# Mutational analysis of a nanobody against the cyclin-dependent kinases regulatory subunit

The surface covered by the nanobody combined an exposed loop with the face of neighbouring β-strands, presenting aromatic, aliphatic and basic side chains. It belonged to a fungal (saccharomyceta) cyclin-dependent kinases regulatory subunit.

Target sequence: MSYSQPRPRELTPQEKERIFSFREKYYYSPRYSDDHYEYRHVALPRELLKLIPSDYFTENGTFKILTEEEWRGQLGITQSLGWAHYDCHAPEPHILLFRRAKN

Starting nanobody: EVQLQASGGGFVQPGGSLRLSCAASGAISSRGSMGWFRQAPGKEREFVSAIFVGFEGLHYYADSVKGRFTISRDNSKNTVYLQMNSLRAEDTATYYCAWGKFTSGGGEYYYWGQGTQVTVSS

Here is the predicted structure of the unmutated complex.
């Protein structure tokens, strides 16, 4: 996975506290799969998007492809190891698409 | 405990339509996902569509059914529907509904209904 540069900044402690207060409203889909990958979607509350610094987003208003530190460490998305944010869903920018290789 | 009953399958000509229903009992009002899956003979079960309960009507479709299938929910009856239009022979399969709660670190489709057969043939 190749990530765009520069990377989004780290959240301030105050931003992280406020954003993490929404973690109970993060919506984790059940998994589905094809021959190569498992997939999962994570939907953030729409009101959260305006609290996240703009450098997490592209010019089109969708999330940049985030590193694990960014989606787990900064945004508080919690899931098991091996998941990678791999795509955005332009019609629904609050949804992050994750996949993990099947082994 | 959740119990699911899928119904509405049948025989239909190509280009036709069917509406599947998945009626649920139990605590489906908590945050979760109701999904439709299908399995054709000799193939692995594949994802078709899902709707998320407790989040503004969020729903998804597999690429193979986008534009032809519509998932919806009747809140008053605890029932999810799959409207299948422009049916094709490759849509022939046993269709299953499933439900899973969301948890920290991810959810699973833990509860499965009995399948309902959809056959598309001329």

Numbering was sequential along each chain and followed no antibody scheme. All structures and effects on binding were computed from predicted interfaces, and none was measured.

In the starting model, the binder's CDR3 lay along the target loop, with Phe102 against the stretch from Tyr27 to Pro30, Tyr109 on Pro30 and Glu108 paired with the target's Arg31. Binder residues Phe55, Leu58 and Tyr60 met the target's Ala43, Ile95 and His41, respectively. At each step, a script mutated the best design so far, termed the incumbent, and the variant was compared with it.

## Step 1: G106I

For the G106I variant, the predicted affinity declined. Gly106 of CDR3 had only grazed the target's Tyr28 and Arg40, and with isoleucine the binder could not be placed reliably. A branched side chain may have crowded this spot or restricted the loop.

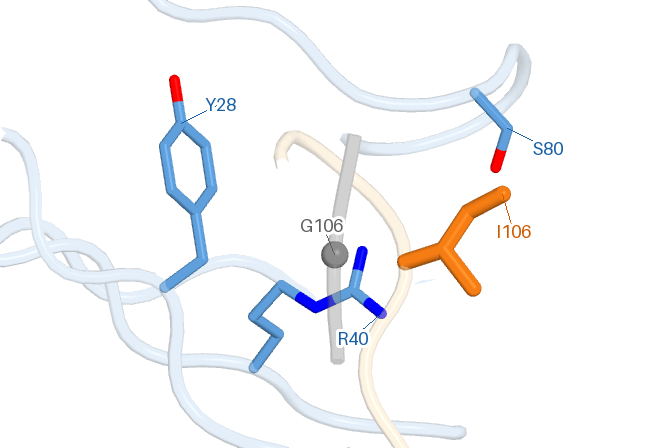
G106I overlaid on the earlier pose near Tyr28, Arg40 and Ser80, with the old residue in gray, the new in orange and the target in blue. Throughout, dashed lines are the polar contacts of just the one model drawn; a bond that most other predictions lack is treated as absent in the text.

## Step 2: F55L/G106Q

With F55L/G106Q, binding was expected to be poorer. Leucine reduced the CDR2 side chain that had rested on the target's Ala43, while glutamine added polar bulk at position 106. No dependable complex emerged, and the two effects could not be separated.

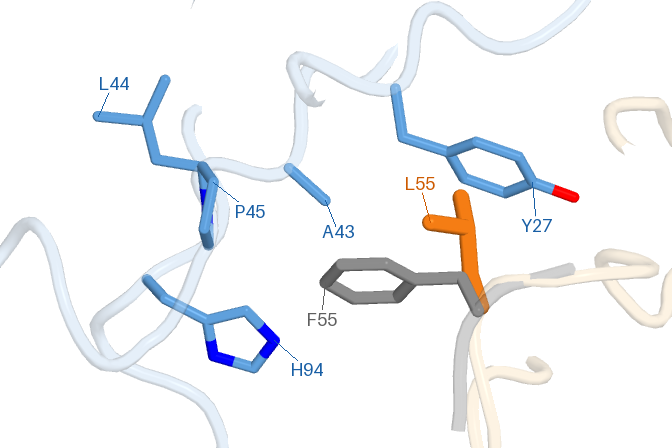
F55L overlaid on the earlier pose beside target Tyr27, Ala43 and Pro45.

## Step 3: G32R/F55W

In the G32R/F55W variant, the modelled association was weaker than in the incumbent. The binder's Gly32, in CDR1, had made no lasting contact, and tryptophan enlarged the ring facing the target's Ala43. The orientation of the variant was uncertain, leaving the cause unidentified.

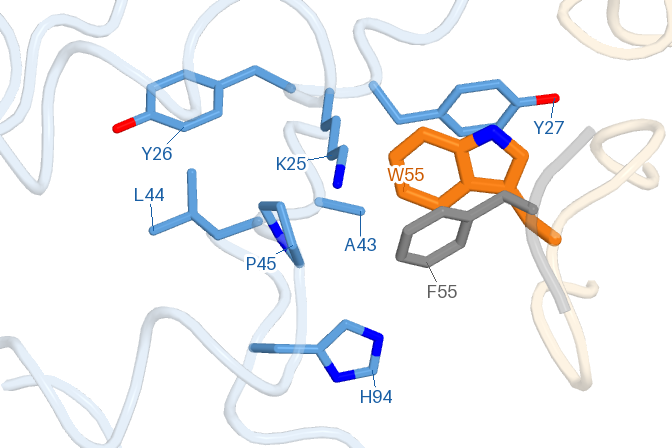
F55W overlaid on the earlier pose near target Tyr26, Tyr27 and Ala43.

## Step 4: T103F

Bearing T103F, the binder was predicted to bind less strongly. Thr103 of CDR3 had lightly touched the target's Tyr28. Although phenylalanine can stack with tyrosine, the variant yielded no trustworthy pose, perhaps because the position suited a small, polar residue.

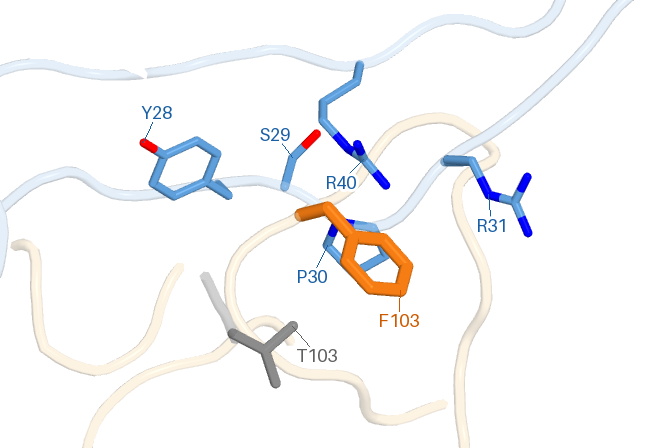
T103F overlaid on the earlier pose near target Tyr28, Pro30 and Arg40.

## Step 5: F102R/G106R

For F102R/G106R, the computed affinity fell. The mutations removed the ring lying along the target's Tyr27 to Pro30 and introduced positive charge near its Arg40. Lost packing and repulsion were both plausible, but the binding mode was too uncertain to distinguish them.

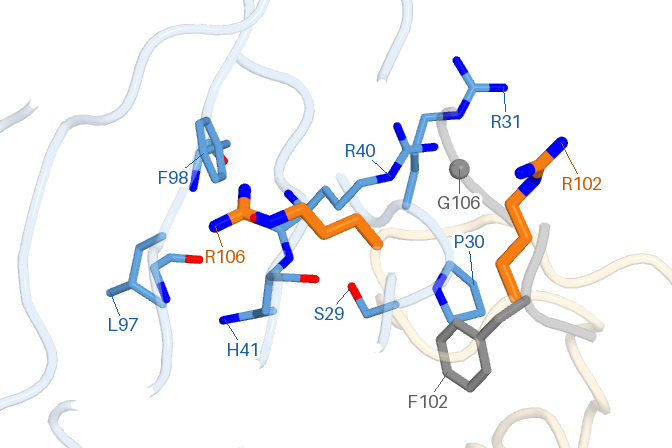
F102R/G106R overlaid on the earlier pose with target Pro30, Arg31, Arg40 and His41.

## Step 6: E108K

Once E108K was made, the predicted binding was poorer. Glu108 had formed a salt bridge with the target's Arg31, and the lysine variant found no convincing placement. Reversing the charge probably turned an attraction into a repulsion.

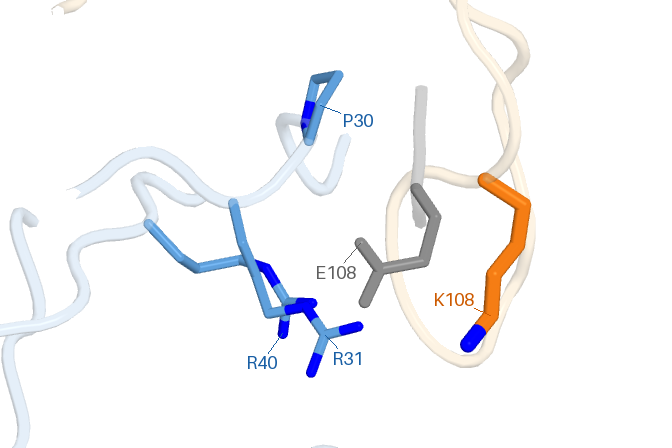
E108K beside target Pro30, Arg31 and Arg40.

## Step 7: F55M/G107D

In F55M/G107D, the interaction was computed to be weaker than in the incumbent. Flexible methionine replaced the ring on the target's Ala43, and aspartate replaced a CDR3 glycine that skimmed the target's Tyr28 to Arg31 and Arg40. Despite those nearby arginines, the more acidic variant gave no reliable complex.

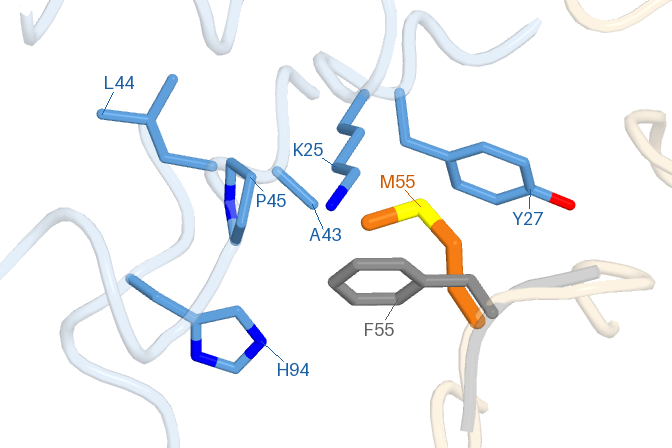
F55M overlaid on the earlier pose near target Tyr27, Ala43 and Pro45.

## Step 8: Y109K

Carrying Y109K, the binder was expected to hold the target less tightly. Tyr109 had lain against the target's Pro30, whereas the lysine variant could not be positioned with confidence. Aromatic rings pack well on proline, and a flexible, charged chain was presumably a poor substitute.

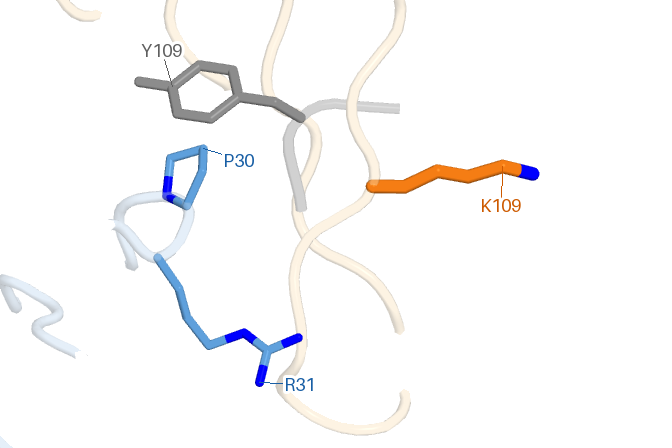
Y109K overlaid on the earlier pose beside target Pro30 and Arg31.

## Step 9: V53R/G107P

For V53R/G107P, the modelled affinity decreased. Val53 of CDR2 had no persistent partner, while Gly107 ran close to the target loop. Proline restricts the backbone and lacks an amide hydrogen, which may have mattered, but the pose was unresolved and the arginine could also have contributed. The starting design remained the incumbent.

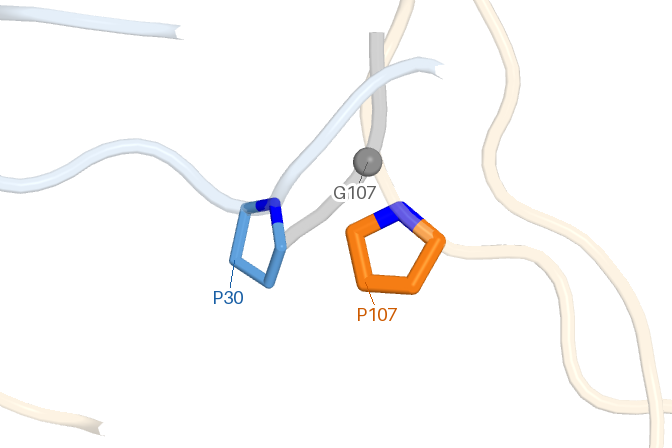
G107P next to target Pro30.

## Step 10: L58Y/S104N

With L58Y/S104N, binding was predicted to be better. Leu58 of CDR2 had packed against the target's Ile95. Tyr58 kept that contact, extended it to His41, His89 and Glu92, and hydrogen-bonded to His41, so that a ring with a polar tip seemed well matched to this mixed surface.

In CDR3, Asn104 brushed the target's Tyr26 and Tyr28, where serine had lacked a regular contact, and Gly107 gained a main-chain hydrogen bond with the target's Arg31. Neither mutation was tested alone, and both were carried forward in the new incumbent.

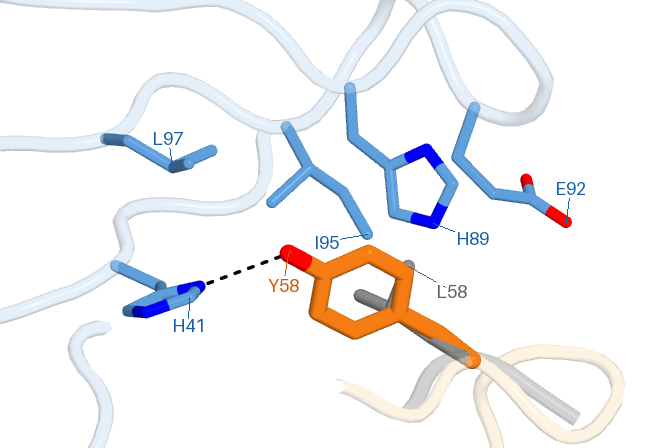
L58Y among target His41, His89, Glu92 and Ile95, with the old binder overlaid on the new pose.

## Step 11: G100S

In the G100S variant, the predicted association was far weaker than in the incumbent. Gly100 of CDR3 had made only marginal contact with the target's Pro30, yet serine left the binder without a credible pose. Even a small side chain may have obstructed the proline or altered the shape of CDR3.

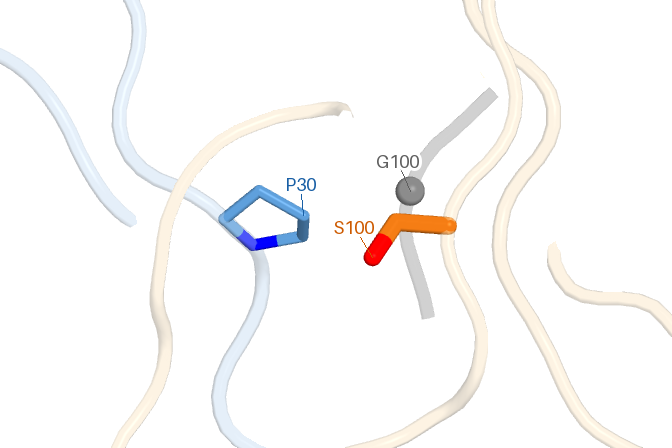
G100S beside target Pro30.

## Step 12: Y110D

Bearing Y110D, the binder was computed to bind more strongly, and this variant became the incumbent. Neither tyrosine nor aspartate at this CDR3 position touched the target consistently, so the contacts did not explain the gain. An indirect effect on loop conformation or overall charge was possible.

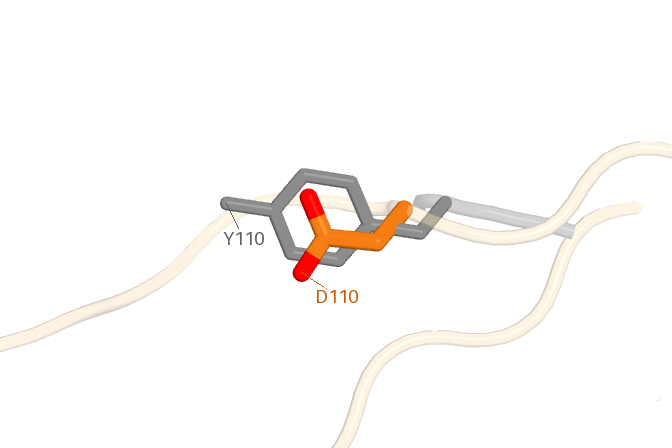
Y110D, with no target residue close enough to be drawn.

## Step 13: F102W

For F102W, the predicted affinity improved. Tryptophan preserved the packing of phenylalanine along the target's Tyr27 to Pro30 and also reached His41 and Ala43, thereby spanning loop and strand. The binder's Asn104 now hydrogen-bonded to the backbone of the target's Arg23 and Tyr26 and rested against Glu24.

Binder residues Ser33, Phe52 and Phe55 lost their respective contacts with Pro30, Ser29 and Ala43. The broader ring and the better seating of Asn104 apparently outweighed these losses, and Trp102 was retained in the incumbent.

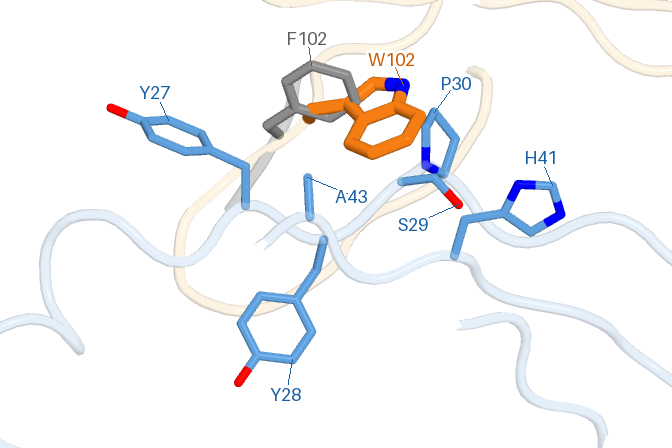
F102W against target Tyr27, Tyr28, Ser29, Pro30, His41 and Ala43.

## Step 14: G107E/E108Y

With G107E/E108Y, binding was expected to be much poorer. Glu107 took over the salt bridge to the target's Arg31 but lost the main-chain bond that glycine had made, and Tyr108 merely grazed Pro30 and Arg31. The binder's Phe55 gained contact with Tyr27, while Asn104 lost its hold on Arg23, Glu24 and Tyr26. A salt bridge alone was evidently insufficient, perhaps because CDR3 had shifted.

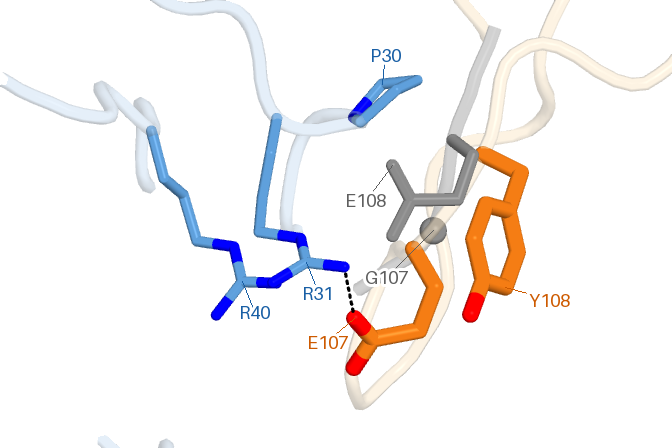
G107E/E108Y near target Pro30, Arg31 and Arg40.

## Step 15: R31K/N104I

In R31K/N104I, the modelled interaction was weaker than in the incumbent. Lysine at the binder's CDR1 position 31 packed on the target's Tyr27 as arginine had. Ile104, whose side chain cannot hydrogen-bond, lost the bonds to the backbone of Arg23 and Tyr26 and only skimmed Glu24, Tyr26 and Tyr28. This was the likelier cause, although it was not isolated.

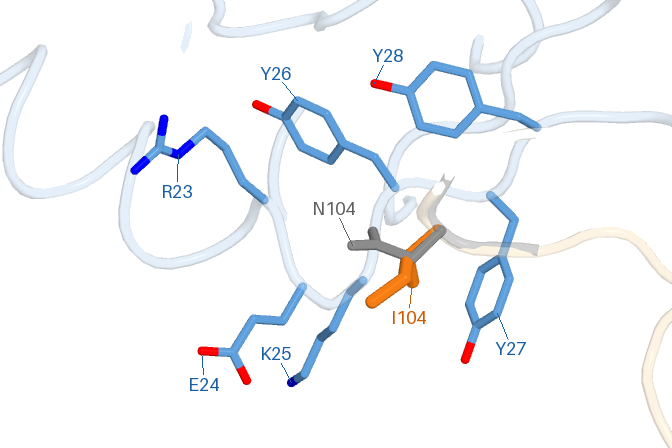
N104I alongside the target segment from Arg23 to Tyr28.

## Step 16: W102F/E108F

Carrying W102F/E108F, the binder was predicted to bind far less strongly. Phe102 no longer reached the target's His41 and Ala43, reversing step 13, and Phe108 packed against the target's Arg31 without pairing with its charge. The binder's Glu44 lost a salt bridge to the target's Lys102, and Asn104 released Arg23 and Glu24. Renewed packing by the binder's Ser33, Phe52 and Phe55 did not compensate.

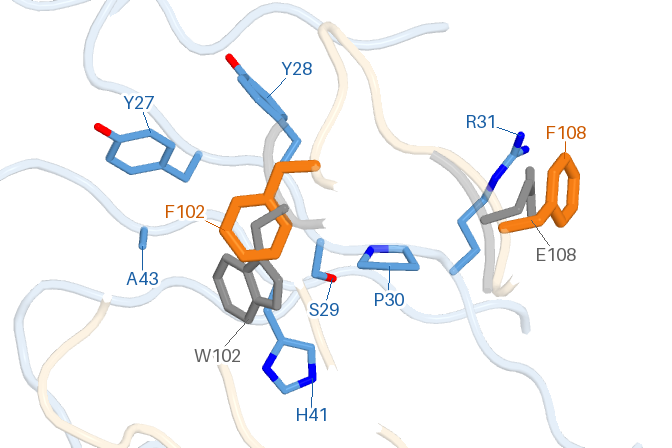
W102F/E108F with target Tyr27 to Arg31, His41 and Ala43.

## Step 17: Y58V/T103V

For Y58V/T103V, the computed affinity dropped sharply. Val58 still touched the target's Glu92 and Ile95 but lost His89 and His41, including the hydrogen bond. Val103 kept the main-chain bond that threonine had by then formed with Tyr28. The binder's Trp102 gained contact with Val42, but Tyr60 left Tyr32, and Asn104 left Glu24 and Tyr26. Both mutations removed a hydroxyl, and either could have contributed.

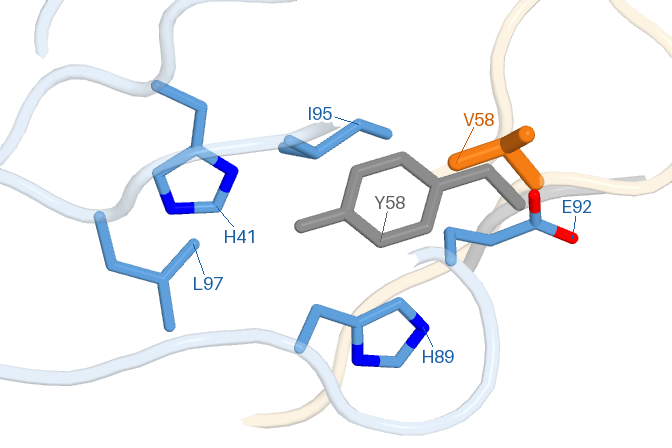
Y58V facing target His41, His89, Glu92 and Ile95.

## Step 18: T103L

Once T103L was made, the predicted binding was much poorer. The main-chain bond to the target's Tyr28 survived, but the binder's Tyr58 stopped packing on His41, Asn104 stopped packing on Glu24, and Glu44 approached the like-charged Asp35 of the target. Phenylalanine, valine and leucine had all appeared at position 103 in weaker variants, suggesting that a small, polar side chain helped to seat the binder.

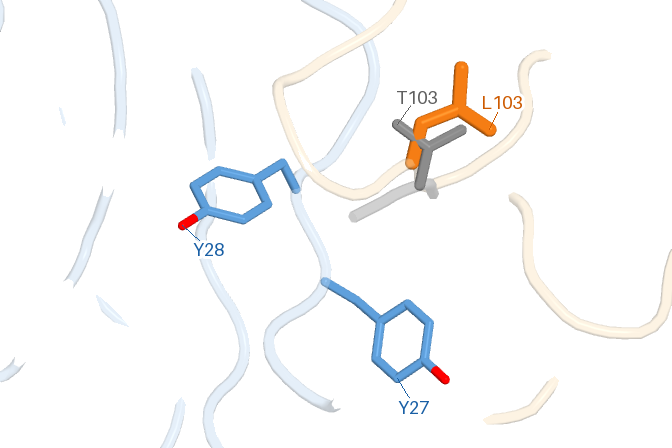
T103L beside target Tyr27 and Tyr28.

## Step 19: G106T/G107R

In G106T/G107R, the association was predicted to be weaker than in the incumbent. Thr106 lost the light contacts of glycine with the target's Tyr28, Ser29 and Arg40. Arg107 preserved the main-chain bond with the target's Arg31, against which Glu108 now also packed, but Asn104 lost its bonds to Arg23 and Tyr26. Replacing the glycines may have changed the curve of CDR3.

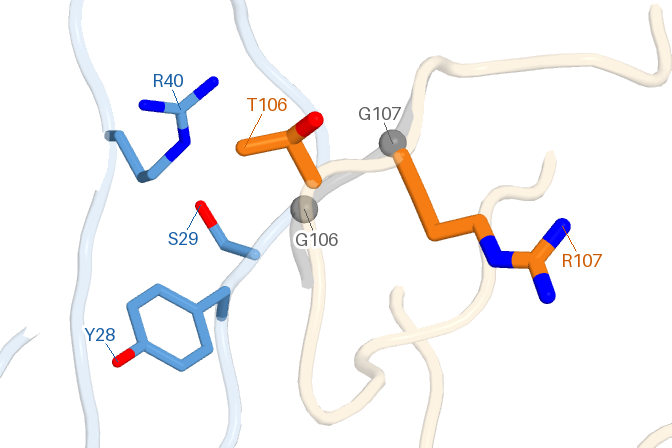
G106T/G107R near target Tyr28, Ser29 and Arg40.

## The resulting design

The best design was that of step 13, which carried L58Y/F102W/S104N/Y110D. Its interface was modelled with confidence, and it was predicted to bind far better than the starting nanobody.

Final sequence: EVQLQASGGGFVQPGGSLRLSCAASGAISSRGSMGWFRQAPGKEREFVSAIFVGFEGYHYYADSVKGRFTISRDNSKNTVYLQMNSLRAEDTATYYCAWGKWTNGGGEYDYWGQGTQVTVSS

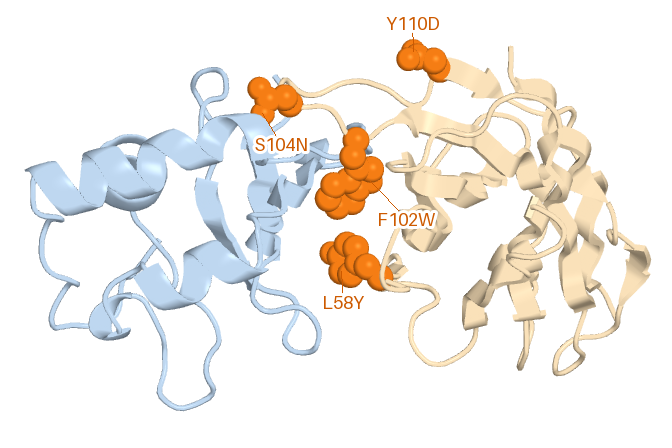
The final complex, with the target in pale blue, the binder in pale orange and the mutated side chains as orange spheres.

## Preferences of the target surface

The predictions favored aromatic side chains at the centre of the interface: tryptophan at binder position 102 to span the target loop and strand, tyrosine at 58 to pack and hydrogen-bond at His41, and tyrosine at 109 over Pro30. Around these, they favored Asn104 against the target backbone, Thr103 beside Tyr28 and an acidic residue at 108 opposite the target's Arg31. Aspartate was preferred to tyrosine at 110, without an evident structural reason.

Further support came from the binder's Phe37, Phe47 and Tyr60 on the target's Tyr32, and from its Glu44 and Glu56 paired with the target's Lys102 and Arg46, although Glu56 also lay near the like-charged Glu92. None of these positions was varied.

The predictions argued against replacing the binder's glycines at 100, 106 and 107, placing hydrophobic residues at 103 or 104, and removing the negative charge at 108. The evidence at 104 and 107, like that for keeping Phe55, came only from paired mutations. Overall, the models favored a compact, glycine-rich CDR3 that laid a broad ring on the target loop and kept its polar groups within reach of the target's backbone and Arg31.